# Side-chain swaps in a nanobody designed against a Sutcliffiella adhesin

The target is an adhesin from Sutcliffiella, possibly a single domain of it.

Target sequence: MNISNEAKIALENILEEHEANNVRLFHNSTCGDTPVGISLDNPKKDDIVVTINEINIAMEPEVESLLKGVTLKVEEGPYGEALVFEGLELNCCCD

Starting nanobody (VHH), numbered sequentially and not by an antibody scheme: EVQLVESGGGLVQAGGSLRLSCVASGITAGDFGQAWYRQPPGNERDWVATIYGSRELYADSVKGRFTVSRDNAKNTLYLQMNSLEPEDTATYYCWDGFSRIWGQGTLVTVSS

Predicted starting complex, target first:
């Protein structure tokens, strides 16, 4: 997984504003959504902890393999700014 | 886990008003965009409004009628909908640009 410089700057600002030390990546199983969500929660017991582009990341083990070759970027549009996982596929709605 | 829960939908006559709420758990997202989208029956989701920092952005179809707002203390996003028209009938979803999570939706039906 990679983090773009634009995403790094955005995350540093959020971490500083909220006095947080890490970003947490968690598995999202909701149909039709991205399989990875972002929070500022503290790392949990079984999380994989790494530093990527100077950002401390805690991730659930389930998402580590999903994030191979994936880049976290900032996307701007008429709907404002959002963090985007480039290269990540959406959850299938099929059971 | 991060969740978004919408409420406030219902049946309303044309010209009426509704206020939608989106309560977030585990999200701390003051500076990323939080948005409302809507999905009319049989159609794709369309962007409605975004609050982004101190900025409010609106789709042309709702400008002057809808107001997006946020209460950071309650971690709640609002959509005030005034002068409702039958074309506003849709399932309304909230979305958070930091967590990248969608809510489950709340149905708004505007009768003529």
């Amino acid at each position: 997984m990679n983090i773009s410089n634009e995403a790094k700057i955005a995350l540093e600002n959020i971490l500083e504003e909220h006095e947080a030390n890490n970003v947490r990546l968690f598995h999202n199983s909701t149909c039709g959504d991205t399989p990875v969500g972002i929070s500022l929660d503290n790392p949990k017991k079984d999380d994989i902890v790494v530093t990527i582009n100077e950002i401390n990341i805690a991730m659930e083990p389930e998402v580590e393999s999903l994030l191979k070759g994936v880049t976290l970027k900032v996307e701007e549009g008429p709907y404002g700014e959002a963090l985007v996982f480039e290269g990540l596929e959406l959850n299938c709605c099929c059971d | 886990e991060v969740q978004l829960v919408e409420s406030g939908g219902g049946l309303v006559q044309a010209g009426g008003s509704l206020r939608l709420s989106c309560v977030a758990s585990g999200i701390t997202a003051g500076d990323f965009g939080q948005a409302w989208y809507r999905q009319p029956p049989g159609n794709e989701r369309d962007w409605v409004a975004t609050i982004y920092g101190s900025r409010e952005l609106y789709a042309d179809s709702v400008k002057g009628r809808f107001t997006v707002s946020r209460d950071n203390a309650k971690n709640t996003l609002y959509l005030q909908m005034n002068s409702l028209e039958p074309e506003d009938t849709a399932t309304y979803y909230c979305w958070d640009g930091f967590s990248r999570i969608w809510g489950q939706g709340t149905l708004v039906t505007v009768s003529s």

All structures and binding changes here are computed predictions, not laboratory measurements.

## 1. S99A+I101G

The CDR3 variant S99A+I101G scores below the starting nanobody, which remains the working design. Neither is placed reliably on the target, so contacts cannot explain the difference.

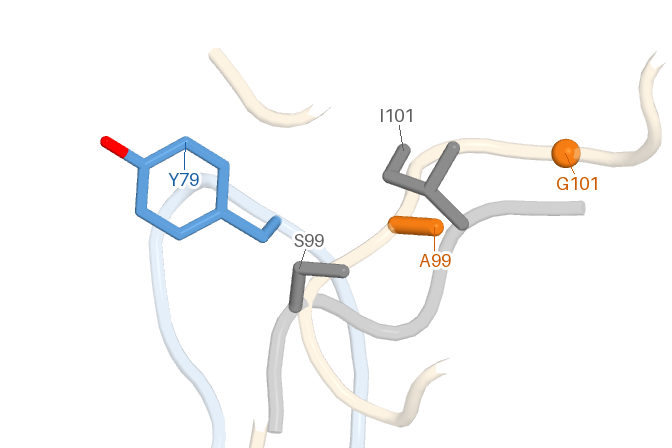
S99A+I101G with target Y79, the old binder overlaid on the new pose (old side chains gray, new ones orange, target residues blue). Dashes in these pictures mark polar contacts in a single prediction; the text follows the consensus of the predictions, so the two can differ.

## 2. R100L

With R100L in CDR3, predicted affinity increases greatly, and the swap is kept. The nanobody now adopts a credible pose, with L100 against target strand residues L83 and F85. This hydrophobic patch probably suits leucine better than a long, charged arginine.

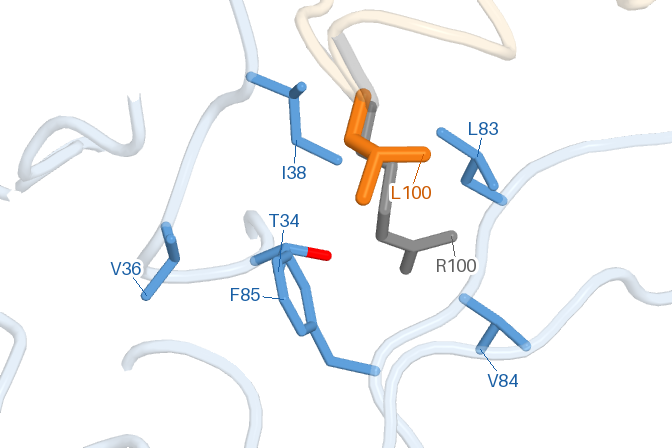
R100L beside target I38, L83 and F85.

## 3. L100F

L100F is predicted to bind far worse than the working design. Leucine's fit against target L83 and F85 gives way to an uncertain pose. Hydrophobicity alone seems insufficient, perhaps because the rigid ring is too bulky here.

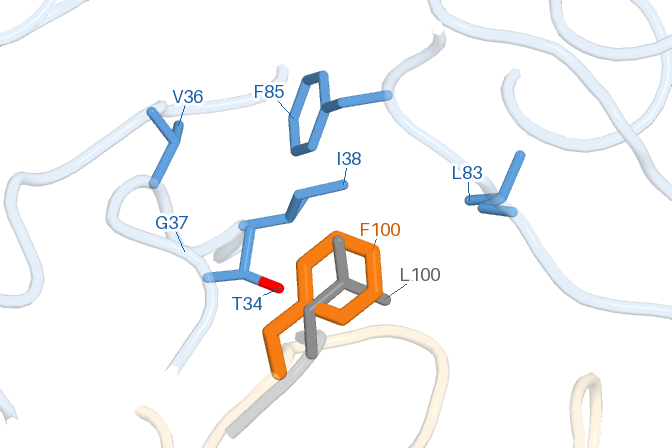
L100F with target V36, I38, L83 and F85.

## 4. L100N

The predicted effect of L100N is negative. Asparagine only grazes target T34, L83, V84 and F85, and binder T50 loses its hydrogen bond to the target Y79 backbone. Since asparagine approaches leucine in size, polarity is the likely cost.

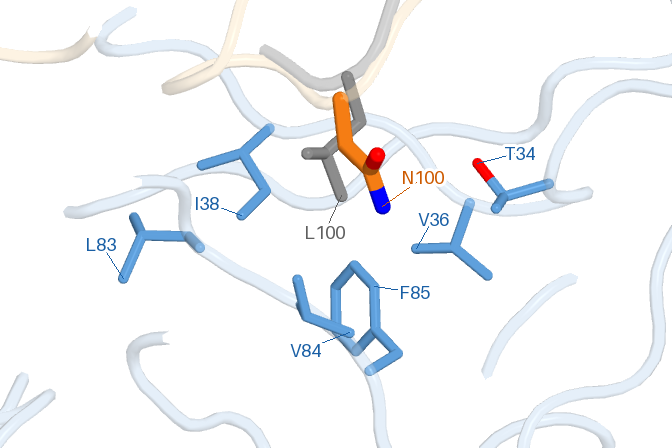
L100N among target T34, L83, V84 and F85.

## 5. D31T

D31T in CDR1 scores about level with the working design and is not adopted. It removes a negative charge near target E17 and adds packing on target I14. Both look favorable, so the contacts leave the neutral result unexplained.

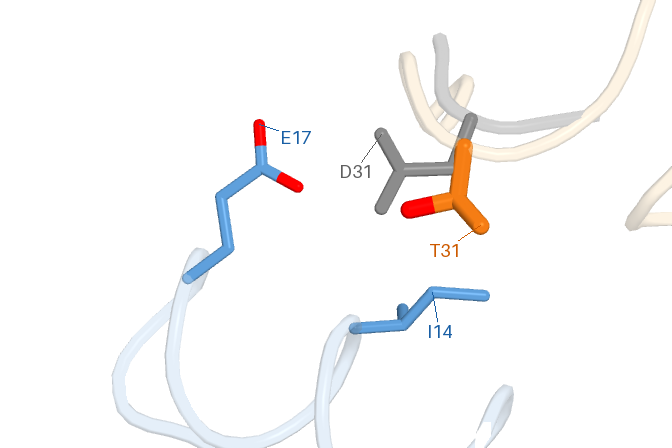
D31T next to target I14 and E17.

## 6. T50K+S99K

By the model, T50K+S99K is far less likely to bind. In the working design, CDR2 residue T50 rests on target Y79 and bonds to its backbone, while binder S99 shares a backbone hydrogen bond with target I38. The variant has no dependable pose, and either long, charged lysine could be responsible.

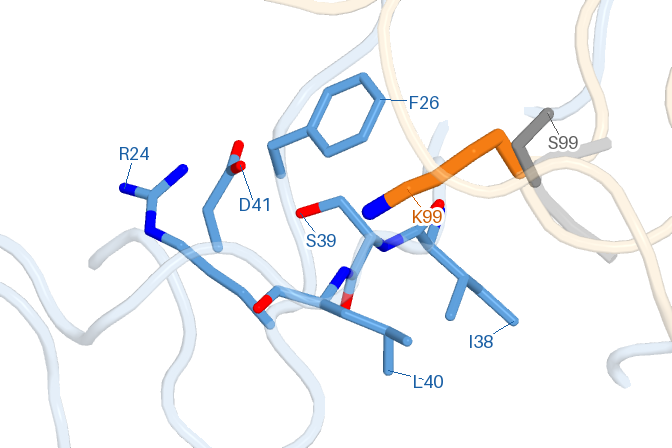
S99K with target F26, I38 and S39, the variant overlaid on the earlier pose.

## 7. F32I+S99D

Predicted affinity decreases sharply with F32I+S99D. Beforehand, CDR1 residue F32 spans target helix residues A10 and I14 as well as target V74, A82 and L83, and binder S99 pairs with target I38. Afterward, the placement is unreliable. Losing the ring or adding a charge might each account for this.

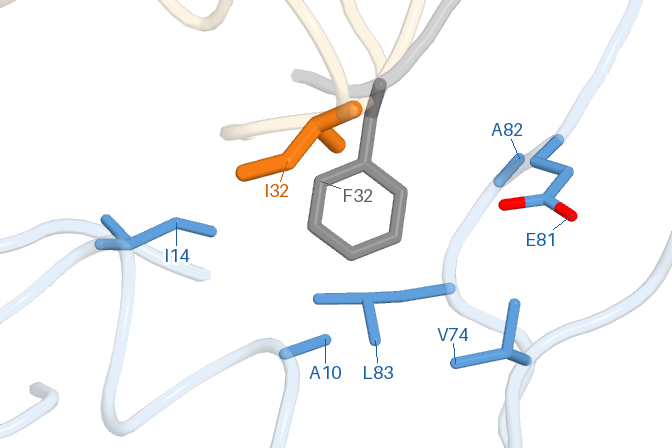
F32I with target A10, I14 and L83, the variant superposed on the earlier pose.

## 8. F32N+L57Y

F32N+L57Y scores below the working design. Of phenylalanine's target partners, N32 keeps only I14. In CDR2, Y57 packs against target Y79, which leucine merely brushed, and the binder L100 backbone gains a bond to target T34. However, hydrogen bonds from binder G33 and Y52 to target E81 disappear, as does that from binder T50 to target Y79. The losses apparently outweigh the gains.

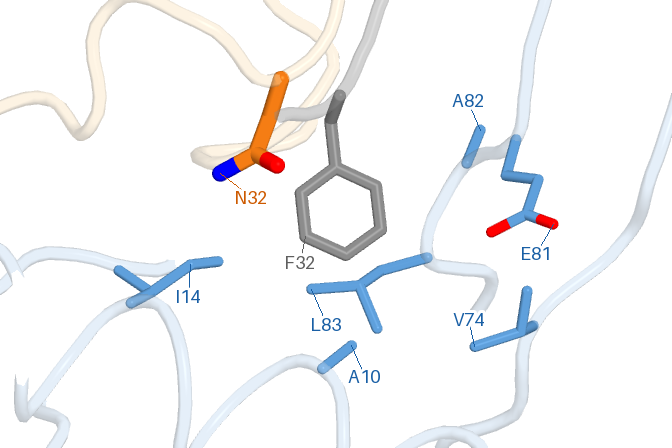
F32N with target A10, I14, A82 and L83.

## 9. G97Y+F98P

G97Y+F98P in CDR3 has a strongly negative predicted effect. Originally, G97 makes a backbone hydrogen bond with target L83, and F98 nestles among target I14, I38, S39, L40 and L83. The variant cannot be placed with confidence. Tyrosine may crowd the glycine site, while proline removes an aromatic ring and constrains the loop.

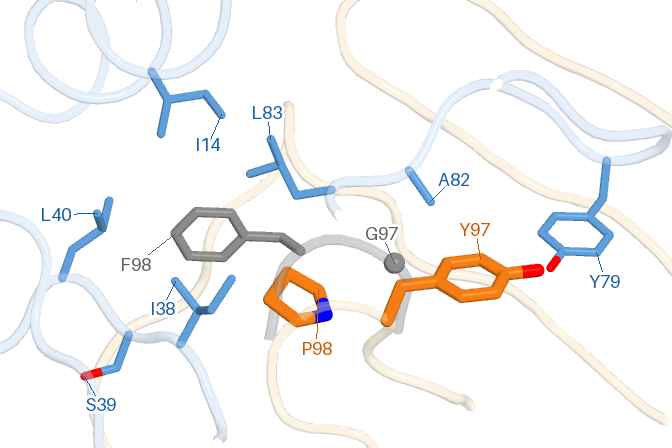
G97Y+F98P with target I14, I38, L40 and L83.

## 10. F32V

F32V alone is predicted to bind worse. Valine makes no lasting target contact, whereas phenylalanine reaches the hydrophobic surface around target I14 and L83. This isolated swap suggests that a short nonpolar side chain lacks the necessary reach.

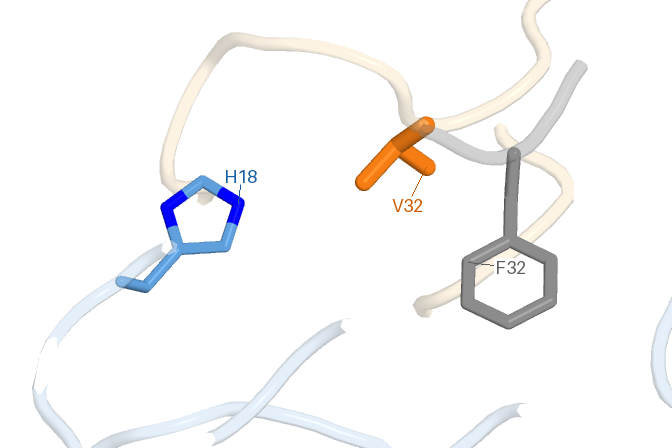
F32V with target H18, the old binder overlaid on the new pose.

## 11. I27S+T50M

I27S+T50M scores above the working design and replaces it. In CDR1, I27 lay against target H18 and L40; S27 instead pairs with the L40 backbone and hydrogen-bonds to target D41. Binder A29 now meets H18.

Binder M50 still contacts target Y79, without threonine's hydrogen bond. Binder G33 and Y52 lose their bonds to target E81, and binder W47 leaves target P78. The gain despite these losses cannot be assigned to either swap alone.

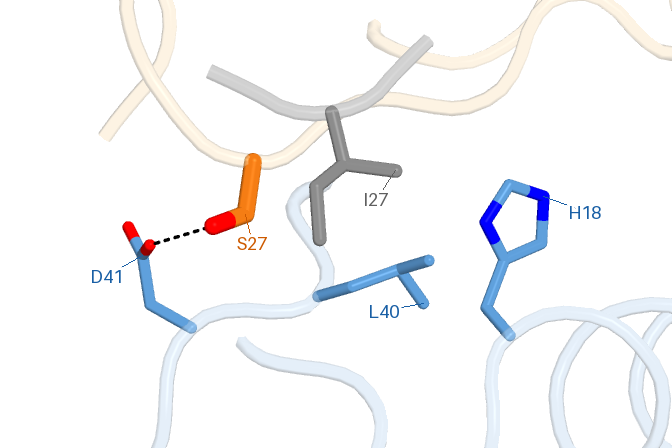
I27S beside target H18, L40 and D41.

## 12. S27A+M50L

Predicted affinity decreases with S27A+M50L. Alanine preserves the backbone bond to target L40 but lacks serine's bond to target D41. Leucine scarcely reaches target Y79, which the longer, more flexible methionine lies against. Either loss could matter.

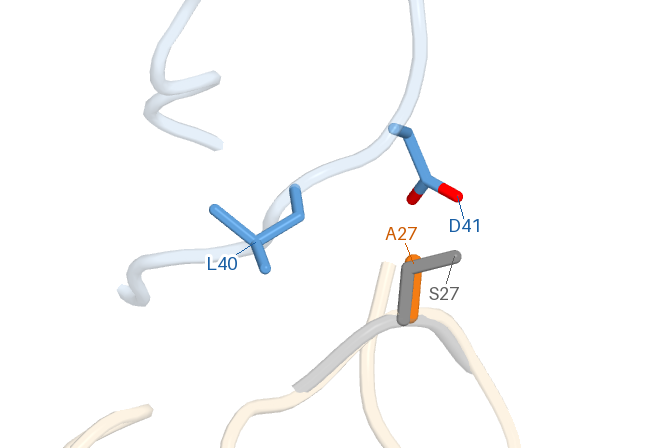
S27A with target L40 and D41.

## 13. F32Y+Y52R

F32Y+Y52R is far more likely to bind, by the model, and both swaps are carried forward. Y32 retains target I14 and L83 but gives up A10, E81 and A82, while binder F98 leaves L83. In CDR2, R52 trades tyrosine's packing on target G80 and E81 for a hydrogen bond to the E81 backbone. A positive charge may suit this acidic neighborhood, but the contacts do not explain so large a gain or show which swap supplies it.

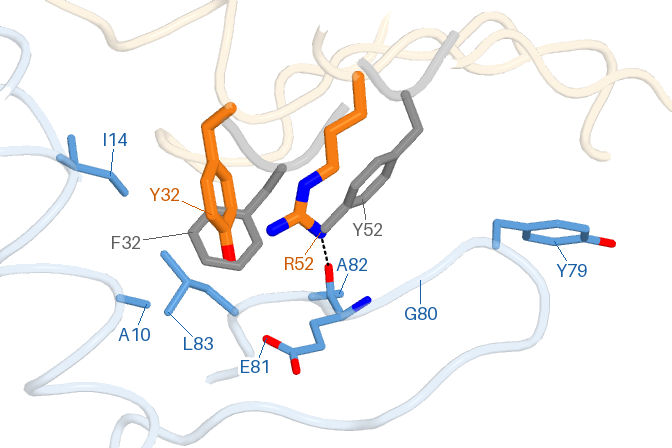
F32Y+Y52R with target I14, G80, E81 and L83.

## 14. T28Q+Y32L

T28Q+Y32L scores far below the new working design. Q28 sits more firmly on target H18 and L40 than threonine did, and L32 keeps target I14 and L83. The losses lie elsewhere: binder S27 gives up its backbone bond and packing with target L40, and binder V2 leaves target S39. One or both swaps may shift how CDR1 sits.

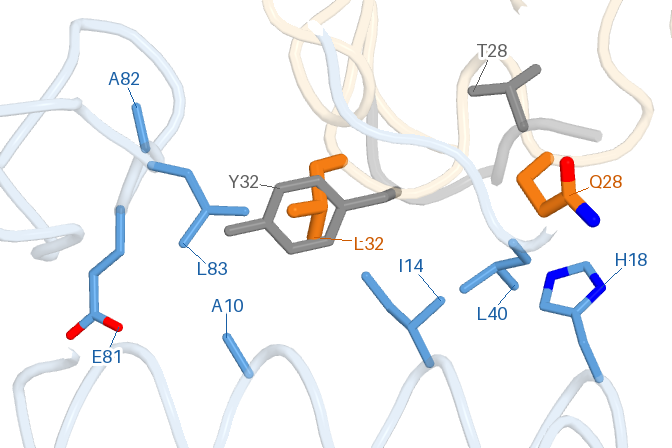
T28Q+Y32L with target I14, H18, L40 and L83.

## 15. Y32R+S99T

The predicted effect of Y32R+S99T is large and negative. R32 holds target I14 but loses L83, and binder E1 and V2 lose contacts with target D41 and S39, respectively. T99 keeps the backbone bond to target I38 and adds packing there, yet neither this nor new contacts elsewhere compensate. A charge on the hydrophobic patch is a plausible cause, though not an isolated one.

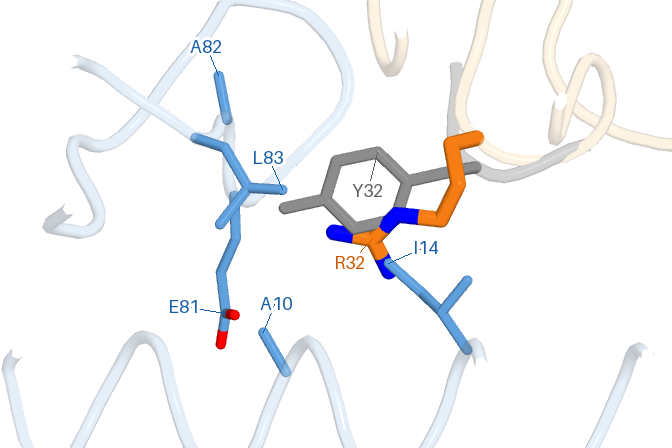
Y32R near target I14, E81 and L83.

## 16. A29S+F98W

A29S+F98W is predicted to bind much worse. The pose that sets A29 on target H18 and F98 among target I14, I38, S39 and L40 becomes uncertain. Tryptophan may overfill the phenylalanine site, although the more polar serine could also contribute.

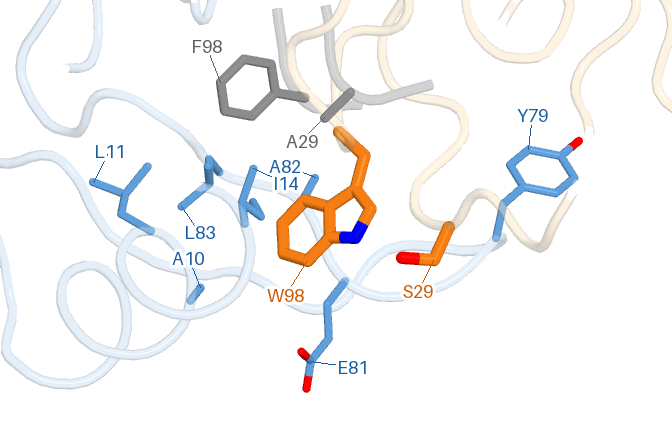
A29S+F98W with target A10, L11, I14 and L83.

## 17. L57D

L57D leaves predicted affinity essentially unchanged and is not retained. Aspartate loses leucine's contact with target Y79 and binder R52 loses its bond to target E81, while binder F98 regains target L83. Neither lost contact appears indispensable.

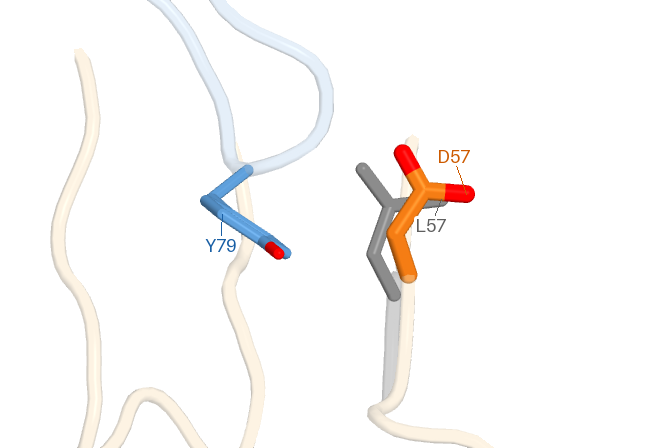
L57D with target Y79.

## 18. Y32A+S99L

The model makes Y32A+S99L far less likely to bind. Alanine no longer reaches target I14 or L83, and binder E1 loses its target contacts. L99 keeps the backbone bond to target I38 and adds packing on target F26 and S39. These and other gains do not rescue the variant, consistent with a need for the ring at binder position 32.

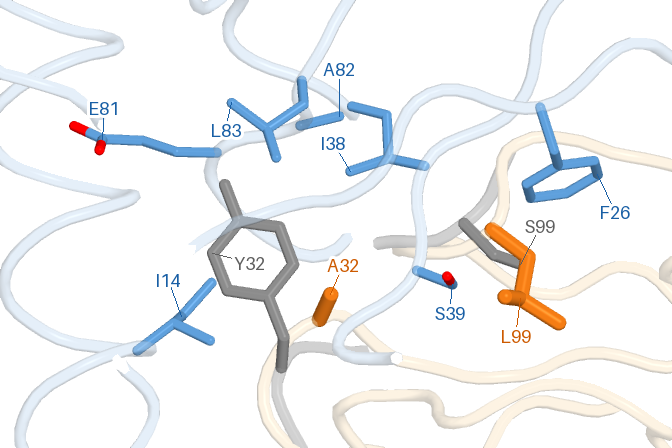
Y32A+S99L with target I14, F26, I38 and L83.

## 19. S27L

S27L scores on a par with the working design, so serine stays. Leucine maintains the backbone bond to target L40 and packing on L40 and D41, but not the hydrogen bond to D41. That bond thus seems dispensable, hinting that M50L was the costlier swap in variant 12.

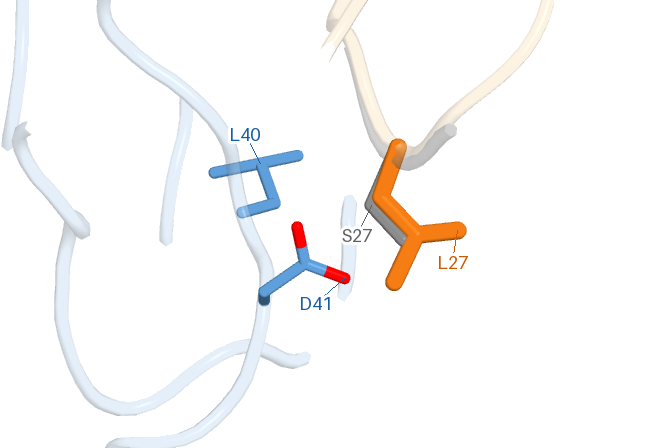
S27L beside target L40 and D41.

## Final design and what the target wants

The best design is variant 13, which carries I27S+F32Y+T50M+Y52R+R100L. It scores far above the start and has a confidently predicted interface.

Final sequence: EVQLVESGGGLVQAGGSLRLSCVASGSTAGDYGQAWYRQPPGNERDWVAMIRGSRELYADSVKGRFTVSRDNAKNTLYLQMNSLEPEDTATYYCWDGFSLIWGQGTLVTVSS

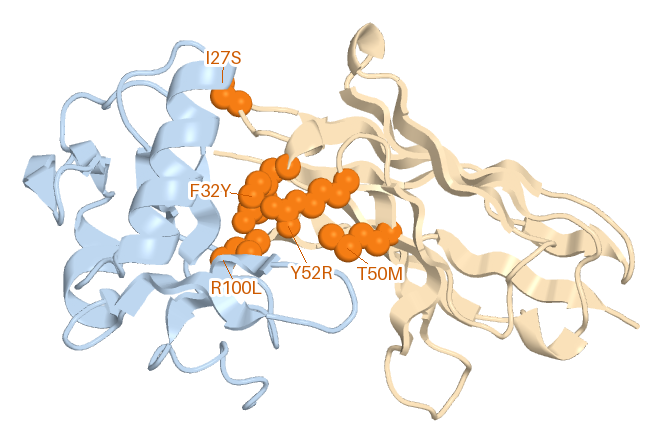
The final complex, with the target pale blue, the binder pale orange and side chains that differ from the start as orange spheres.

The predictions favor a binder that covers the hydrophobic surface of target I14, I38, L40, L83 and F85, using an aromatic ring at position 32, phenylalanine at 98 and leucine at 100. The evidence is clearest for L100, whereas F98 is changed only in paired swaps.

Around this core, binder positions 27 and 99 make backbone hydrogen bonds with target L40 and I38. Serine serves at both, and 27 also accepts leucine. Binder M50 against target Y79 and R52 beside target E81 belong to favorable pairs, though neither is tested alone. Binder positions 31 and 57 each tolerate the single swap tried alone there.

The predictions disfavor arginine, asparagine or phenylalanine at binder position 100, and every variant with a nonaromatic residue at 32. Changes to binder G97, F98 or S99 also warrant caution, since each occurs in a pair that scores lower.